Engineer: The target is dihydroneopterin aldolase from Alphaproteobacteria.

Target sequence: MKIIKFQKKKSYNYKRKVFVRNLVLKISVGIHAFEKKKKQRVRFNIDIVLDPDVFPENNNLNSIVNYEAVIKNIRNITKKKHFPLLETLAEEIFLKLFREIKIKKIKLSIEKLDIIKNTSSVGIEIEKSKSNEYSKR

Starting nanobody sequence: EVQLVESGGGLVQPGRSLTLSCAASGSISSINAMGWYRQAPGKQRELVAAISSSNDFYADSVKGRFTISRDNAKNSIYLQMNSLRPEDTALYYCARINPDIGRLDYWGQGTQVTVSS

The predicted pose of the binder on its target:
């Protein structure tokens, strides 16, 4: 592939990141009986690292990851059903977002704000990278 | 430390039933949550059903067909699977769940369920 070699010889790495900070939603989540009866405040933080070798296509805005789409996907996923586990909610978010081919890595934090007295939050943070095991796309 | 051992998997025809069992080597208290997960080839692991002291949860794909239950005296949980379909084919895992943060603490080796004519 002799036509693309010049773009990869720069002396520094390009990183492009899209993020959402402190998205708070009132959602149905958790395995305690009282959590099934009542929505609670949950905070999302997400960082998406874009693949540096993927260029936006001309006249194709769908090739661009944007934070509005990320927020819309999180809202839609959390509205569909009760998630008994934060890990299960996280996995559904990852599955939806990694369908975008230009996403390299996602770091996702999901925090319950009201579950443990005298804490500001408790939750999970998961970082996933798209598999590089030979085949992708 | 808790060990979880699943059993009851096998090959069955569509429309038939199967009961999975999960025996724990340590105490399963009523405070802890337990669950069944499954993973089909090439797919991510999904939560099938979960049970706590007074509540249970089911994935939409299995509601009305699967029932989770707990027997504290036998230190075991069960998954009754009715009206099995080919898409239920997977390796089924039993797991213990931290109920506050919803994180898996332990899981077993799994038992294979294959639904095929």
């Amino acid at each position: 592939m002799k036509i693309i070699k010049f773009q990869k010889k720069k002396s520094y790495n390009y990183k492009r990141k899209v993020f959402v900070r402190n998205l708070v939603l009132k959602i149905s989540v958790g395995i305690h009986a009282f959590e099934k009866k009542k929505k609670q405040r949950v905070r999302f933080n997400i960082d998406i690292v874009l693949d540096p070798d993927v260029f936006p296509e001309n006249n194709n805005l769908n090739s661009i990851v944007n934070y509005e789409a990320v927020i819309k996907n999180i809202r839609n996923i959390t509205k569909k059903k009760h998630f008994p586990l934060l890990e299960t909610l996280a996995e559904e978010i990852f599955l939806k977002l990694f369908r975008e081919i230009k996403i390299k890595k996602i770091k996702l934090s999901i925090e319950k704000l009201d579950i443990i007295k005298n804490t500001s939050s408790v939750g999970i943070e998961i970082e996933k990278s798209k598999s590089n095991e030979y085949s992708k796309r | 430390e808790v060990q979880l051992v699943e059993s009851g998997g096998g090959l069955v025809q569509p429309g038939r039933s199967l009961t999975l069992s999960c025996a724990a080597s340590g105490s399963i208290s009523s405070i802890n949550a337990m669950g069944w997960y499954r993973q089909a080839p090439g797919k991510q692991r999904e939560l099938v059903a979960a049970i706590s002291s007074s509540n249970d949860f089911y994935a939409d794909s299995v509601k009305g067909r699967f029932t989770i239950s707990r027997d504290n005296a036998k230190n075991s949980i069960y998954l009754q699977m009715n009206s099995l379909r080919p898409e239920d084919t997977a390796l089924y895992y039993c797991a213990r769940i931290n109920p506050d943060i919803g994180r898996l603490d332990y899981w077993g080796q799994g038992t294979q369920v294959t639904v095929s004519s």

Analyst: The structures and binding outcomes here are all predictions, with no measured affinities to back them.

Engineer: Numbering sequentially along each chain, what does F57W in the binder's CDR2 do?

Analyst: It is predicted to strengthen binding greatly, and this variant becomes the parent. Phenylalanine lies against target I31, K36, H82 and P84, while tryptophan keeps only P84. Elsewhere, binder N55 meets target K36, and binder P99 reaches target I31 and takes over from binder D100 in making a backbone hydrogen bond to target K112. Binder I101 leaves target V122. The larger ring may help by reseating the loops.

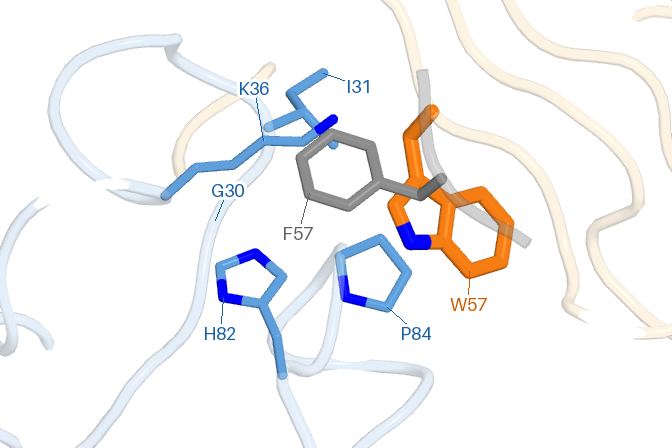
F57W, with the old side chain in gray, the new one in orange, and target residues including I31, K36, H82 and P84 in blue. Dashes in these pictures mark polar contacts in a single prediction; the text follows the consensus of the predictions, so the two can differ.

Engineer: What about I101E, in CDR3?

Analyst: That variant scores far below the parent. Isoleucine rests on G123 and I124 in a target strand, and glutamate holds on to I124 alone. A charged group is costly to remove from water, so it probably suits this spot less well than a hydrocarbon side chain does.

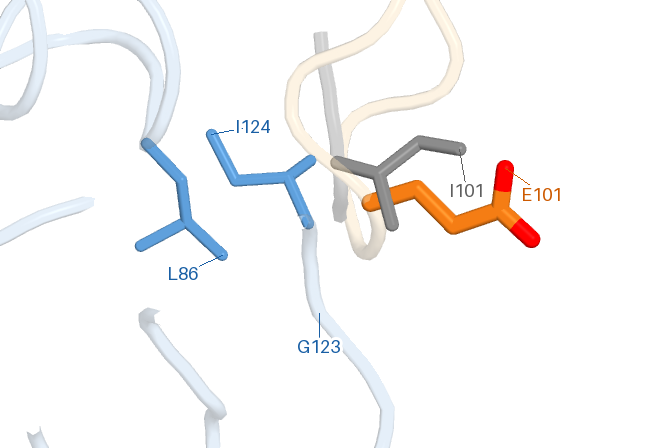
I101E beside target L86, G123 and I124.

Engineer: How does D100L fare, one position earlier?

Analyst: It is predicted to bind far worse. The aspartate hydrogen-bonds to target H32, forms a salt bridge with K112 and touches I115, although it sits near the like charge of E35. Leucine offers only nonpolar contact with target I115, I116 and V122, which apparently cannot make up for the polar interactions.

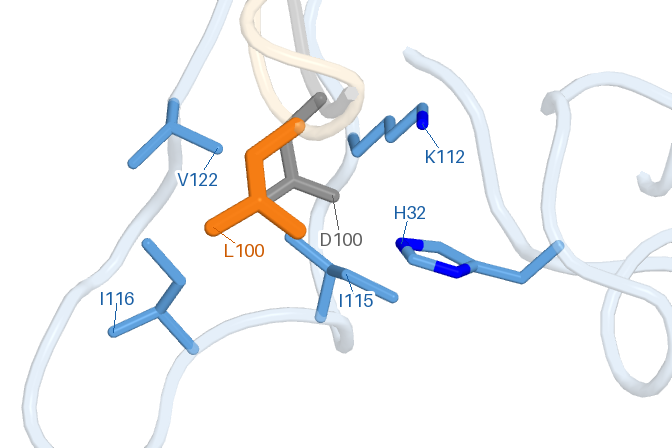
D100L among target H32, K112, I115, I116 and V122.

Engineer: And a smaller residue there, D100A?

Analyst: It also ranks far lower. Alanine has no carboxylate to offer target H32 or K112, which is a plausible cause. Its placement in the model is too uncertain, though, to say what it touches instead.

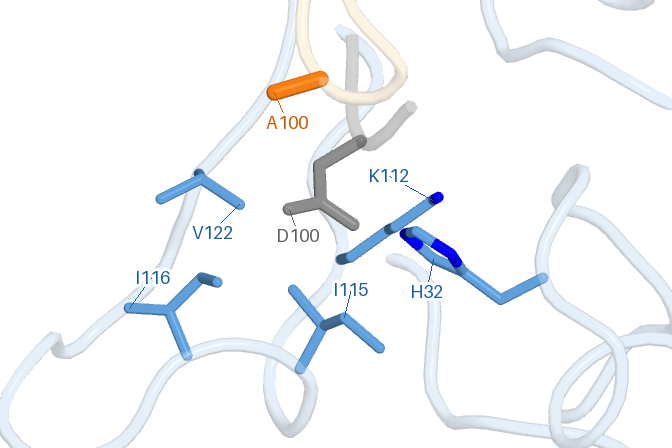
D100A with target H32, K112, I115 and I116.

Engineer: Back in CDR2, what happens with N55W?

Analyst: It scores about level with the parent, so asparagine stays. Asparagine hydrogen-bonds to the backbone of target I31 and leans on K36. Tryptophan bonds to the backbones of target I31 and H32 and covers both residues along with A33 and K36. Binder Q44 gains a hydrogen bond to target K128, while binder D56 loses a backbone bond to target K36. The broader contact brings no net predicted benefit.

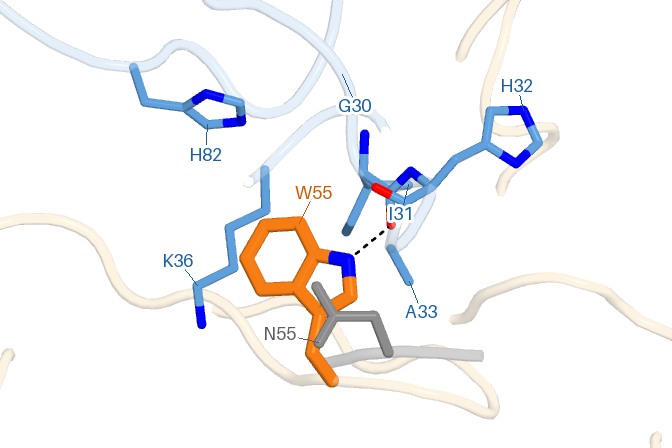
N55W near target I31, H32, A33 and K36.

Engineer: What does G102D do in CDR3?

Analyst: This change is predicted to weaken binding. Glycine only grazes target L85 and E87, whereas aspartate presses against L85 and L86 and hydrogen-bonds to the L86 backbone. However, binder D100 loses its salt bridge to target K112, along with its closeness to E35, and binder I101 comes off target I124. Making room for a side chain may unsettle the neighbouring loop residues.

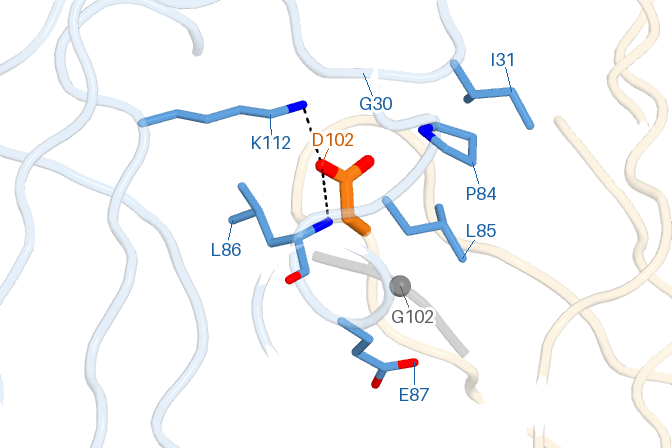
G102D alongside target L85, L86, E87 and K112.

Engineer: How does W57M in CDR2 compare?

Analyst: It ranks far below the parent. Tryptophan sits against target P84, but the methionine variant has no reliable placement, so its contacts cannot explain the drop. Aromatic rings often stack well on proline, and a flexible chain may be a poor substitute.

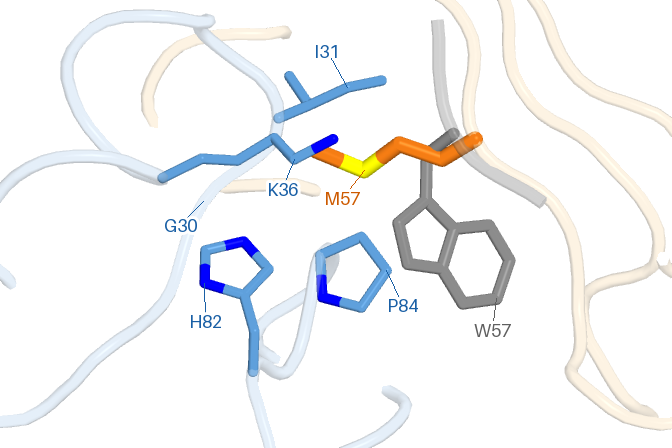
W57M with target I31, K36, H82 and P84.

Engineer: And S54G, in the same loop?

Analyst: S54G is predicted to boost binding, and it joins F57W in the new parent. Serine only brushes target H32 and A33, and glycine just skims A33. Binder W57 now reaches target I31 as binder P99 leaves it, and binder D100 regains its backbone hydrogen bond to target K112. The benefit looks indirect, perhaps because glycine allows backbone angles that help the loop settle.

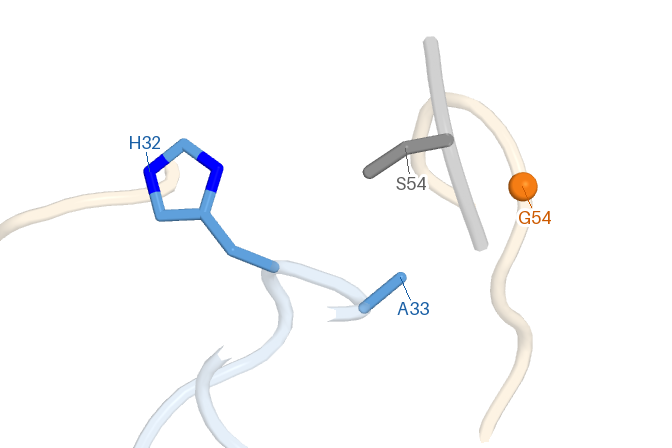
S54G next to target H32 and A33.

Engineer: What if that position takes a long side chain, with G54M?

Analyst: The variant scores below the parent. Glycine's faint touch on target A33 goes, and methionine finds no lasting partner. Binder P99 returns to target I31, but binder Y37 and L47 lose their packing against target E87 and T88, respectively, and binder N55 loses a hydrogen bond to target K36. This fits a position that matters mainly for loop shape.

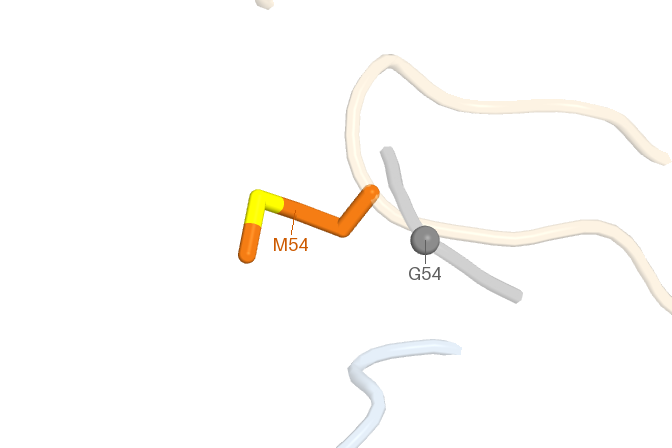
G54M, with no target residue near enough to be drawn.

Engineer: What is the result for R103A in CDR3?

Analyst: It is predicted to diminish binding. Arginine has a backbone hydrogen bond with target E87, whereas alanine simply rests against that residue. Binder Y37 loses its packing on target E87, and binder I101 shifts from target I124 to V122. There are gains too, as binder D100 reaches target I116 and binder G102 bonds to the backbone of target L86. These mixed shifts single out no clear cause.

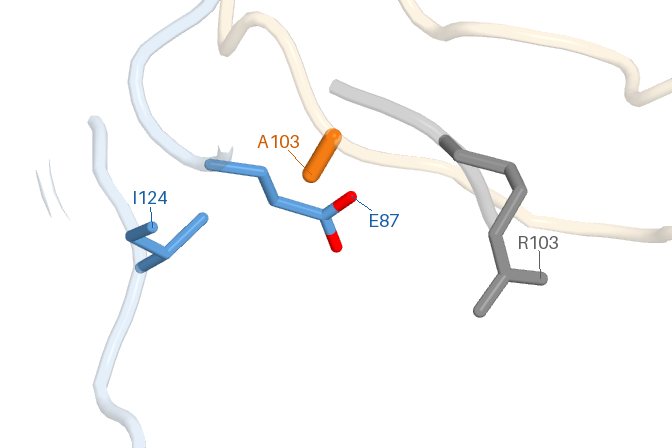
R103A beside target E87 and I124.

Engineer: How about S52Y in CDR2?

Analyst: That one is predicted to bind much worse. Serine nestles against target I31 and hydrogen-bonds to its backbone. Tyrosine touches target I31 and H32 and bonds to H32 instead. Binder N55 also loses its bond to the target I31 backbone, and binder Y37 loses its hold on target E87. CDR3 picks up some contacts, but the bulky ring seems to disrupt a close fit that serine allows.

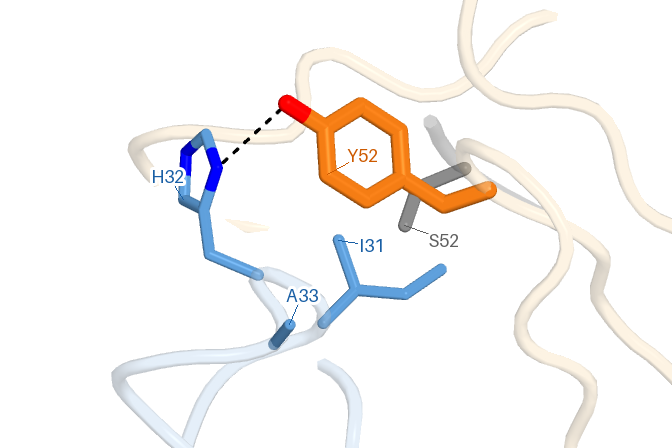
S52Y with target I31, H32 and A33.

Engineer: What does D100I do in CDR3?

Analyst: It scores far below the parent. Here aspartate has a hydrogen bond to target H32 and a backbone bond to K112, and isoleucine trades both for contact with V122. Binder L47 also parts from target T88, and binder W57 from target I31. As with leucine, nonpolar bulk appears unable to replace the polar anchor.

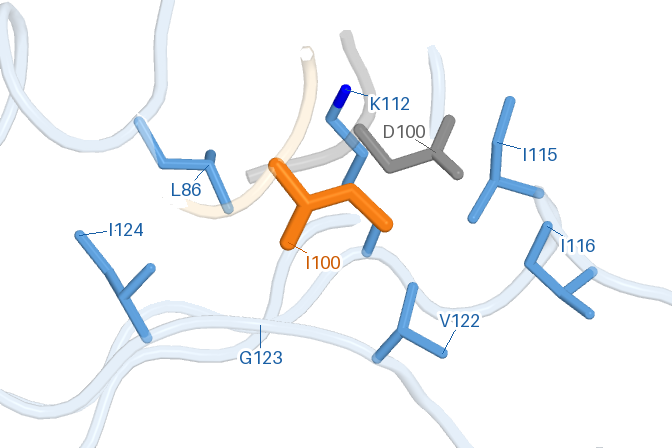
D100I among target K112, I115, I116 and V122.

Engineer: And D100A, now that the parent carries G54?

Analyst: Again it ranks far lower. Alanine makes only glancing contact with target L86, K112 and V122, and the aspartate's bonds to target H32 and K112 are gone. Binder R103 gains a salt bridge to target E87 and binder P99 meets target I31, but these evidently do not compensate.

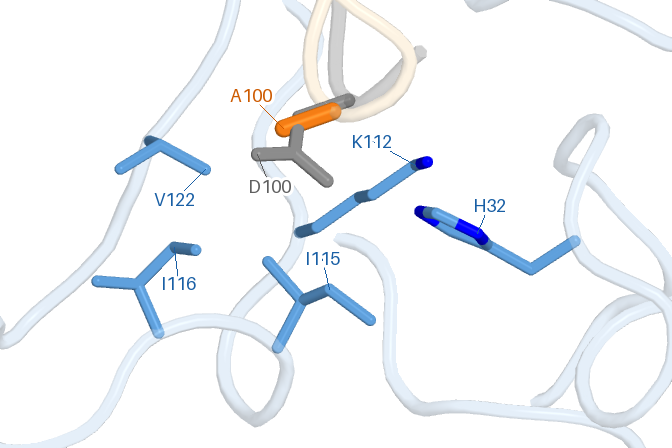
D100A near target H32, K112, I116 and V122.

Engineer: Further along CDR3, what comes of L104A?

Analyst: It is predicted to bind better, and the parent now carries it with F57W and S54G. Leucine has no consistent contact with the target, while alanine makes a backbone hydrogen bond to target E87. Binder G102 gains a backbone-to-backbone bond with target L86, and binder D100 and I101 reach target I116 and V122, respectively. Binder R103 gives up its backbone bond to target E87, and binder W57 leaves target I31. Trimming the side chain may let CDR3 lie more snugly.

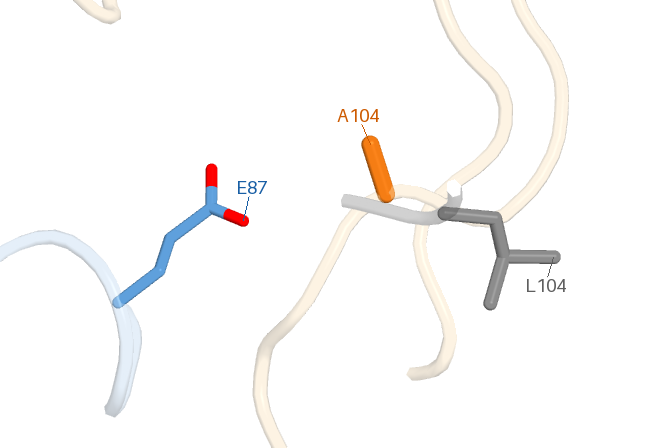
L104A next to target E87.

Engineer: How does the amide in D100Q fare?

Analyst: It is predicted to weaken binding sharply. Glutamine keeps the backbone bond to target K112 and the packing against I115 and I116, yet loses the hydrogen bond to H32. That points to the short, charged aspartate and its bond to target H32 as the likely requirement, though this change cannot separate length from charge.

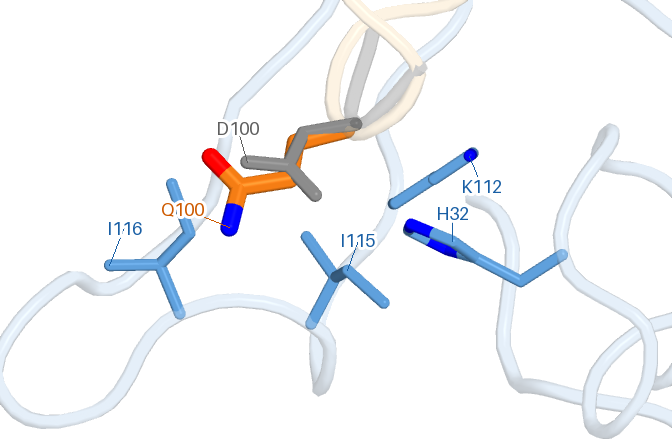
D100Q with target H32, K112, I115 and I116.

Engineer: What about another aromatic residue in CDR2, W57Y?

Analyst: It ranks lower than the parent. Both rings lie against target P84, but with tyrosine, binder A50 loses contact with target I31. Taken with phenylalanine and methionine, this suggests that tryptophan's broad ring seats the region best, and that merely touching target P84 is not enough.

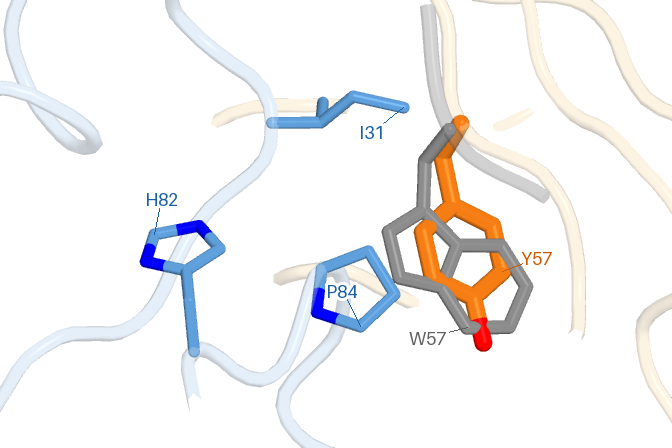
W57Y beside target I31, H82 and P84.

Engineer: What does P99H do in CDR3?

Analyst: The change is predicted to diminish binding greatly. Proline rests on target H32 and has a backbone hydrogen bond to K112. Histidine touches target I31 and H32 but lacks that bond. Proline's rigid ring may hold the backbone in the shape this interaction needs.

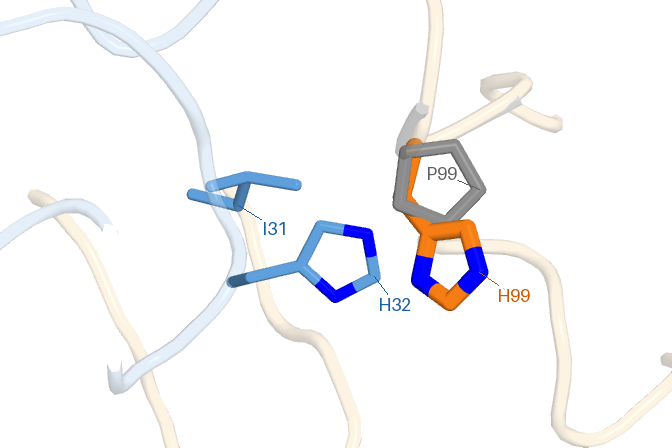
P99H near target I31 and H32.

Engineer: And I101V, in the same loop?

Analyst: It ranks about the same, and the parent keeps isoleucine. Isoleucine covers target V122 and G123, while the shorter valine touches only G123. The contact with target V122 therefore seems dispensable. Set against the glutamate result, nonpolar character appears to matter more here than exact length.

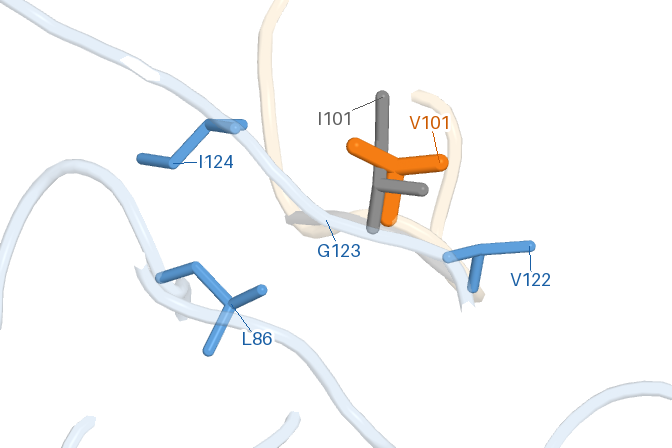
I101V alongside target L86, V122, G123 and I124.

Engineer: Which design ranks highest overall?

Analyst: The one carrying S54G, F57W and L104A. It scores far above the start, and its interface is predicted with confidence.

Final sequence: EVQLVESGGGLVQPGRSLTLSCAASGSISSINAMGWYRQAPGKQRELVAAISSGNDWYADSVKGRFTISRDNAKNSIYLQMNSLRPEDTALYYCARINPDIGRADYWGQGTQVTVSS

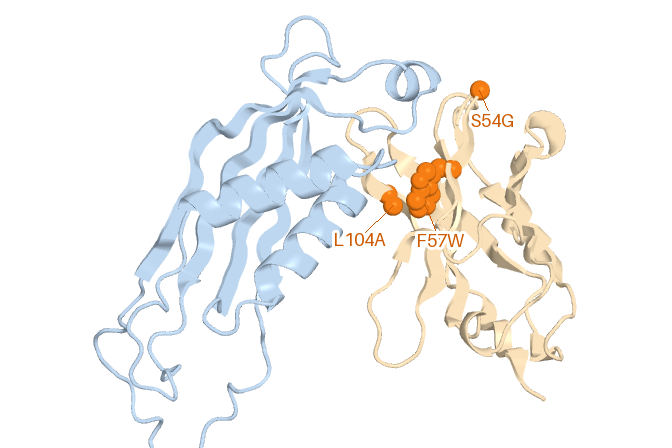
The whole final complex, with the target in pale blue, the binder in pale orange and the side chains that differ from the start as orange spheres.

Engineer: So what does this target want from a binder?

Analyst: In CDR3, the predictions favor proline at 99 and aspartate at 100, both engaging target H32 and K112, followed by isoleucine or valine at 101 against the target strand around G123. They favor glycine at 102 and alanine at 104, where the binder's backbone bonds to the start of the target helix at L86 and E87. Arginine, which lies against target I124, is preferred to alanine at 103.

In CDR2, they favor tryptophan at 57 against target P84, a small serine at 52 bonding to the backbone of target I31, and glycine at 54. Position 55 accepts asparagine or tryptophan. Binder framework residues Y37, Q44 and L47 extend the modelled interface to target E87, K128 and the patch around L85, respectively, though no variant changes them.

The predictions argue against replacing binder D100 or P99, putting a negative charge at 101 or 102, adding bulk at 52 or 54, or shrinking the side chain at 57. They favor a close fit that preserves the loops' key hydrogen bonds over simply adding contact.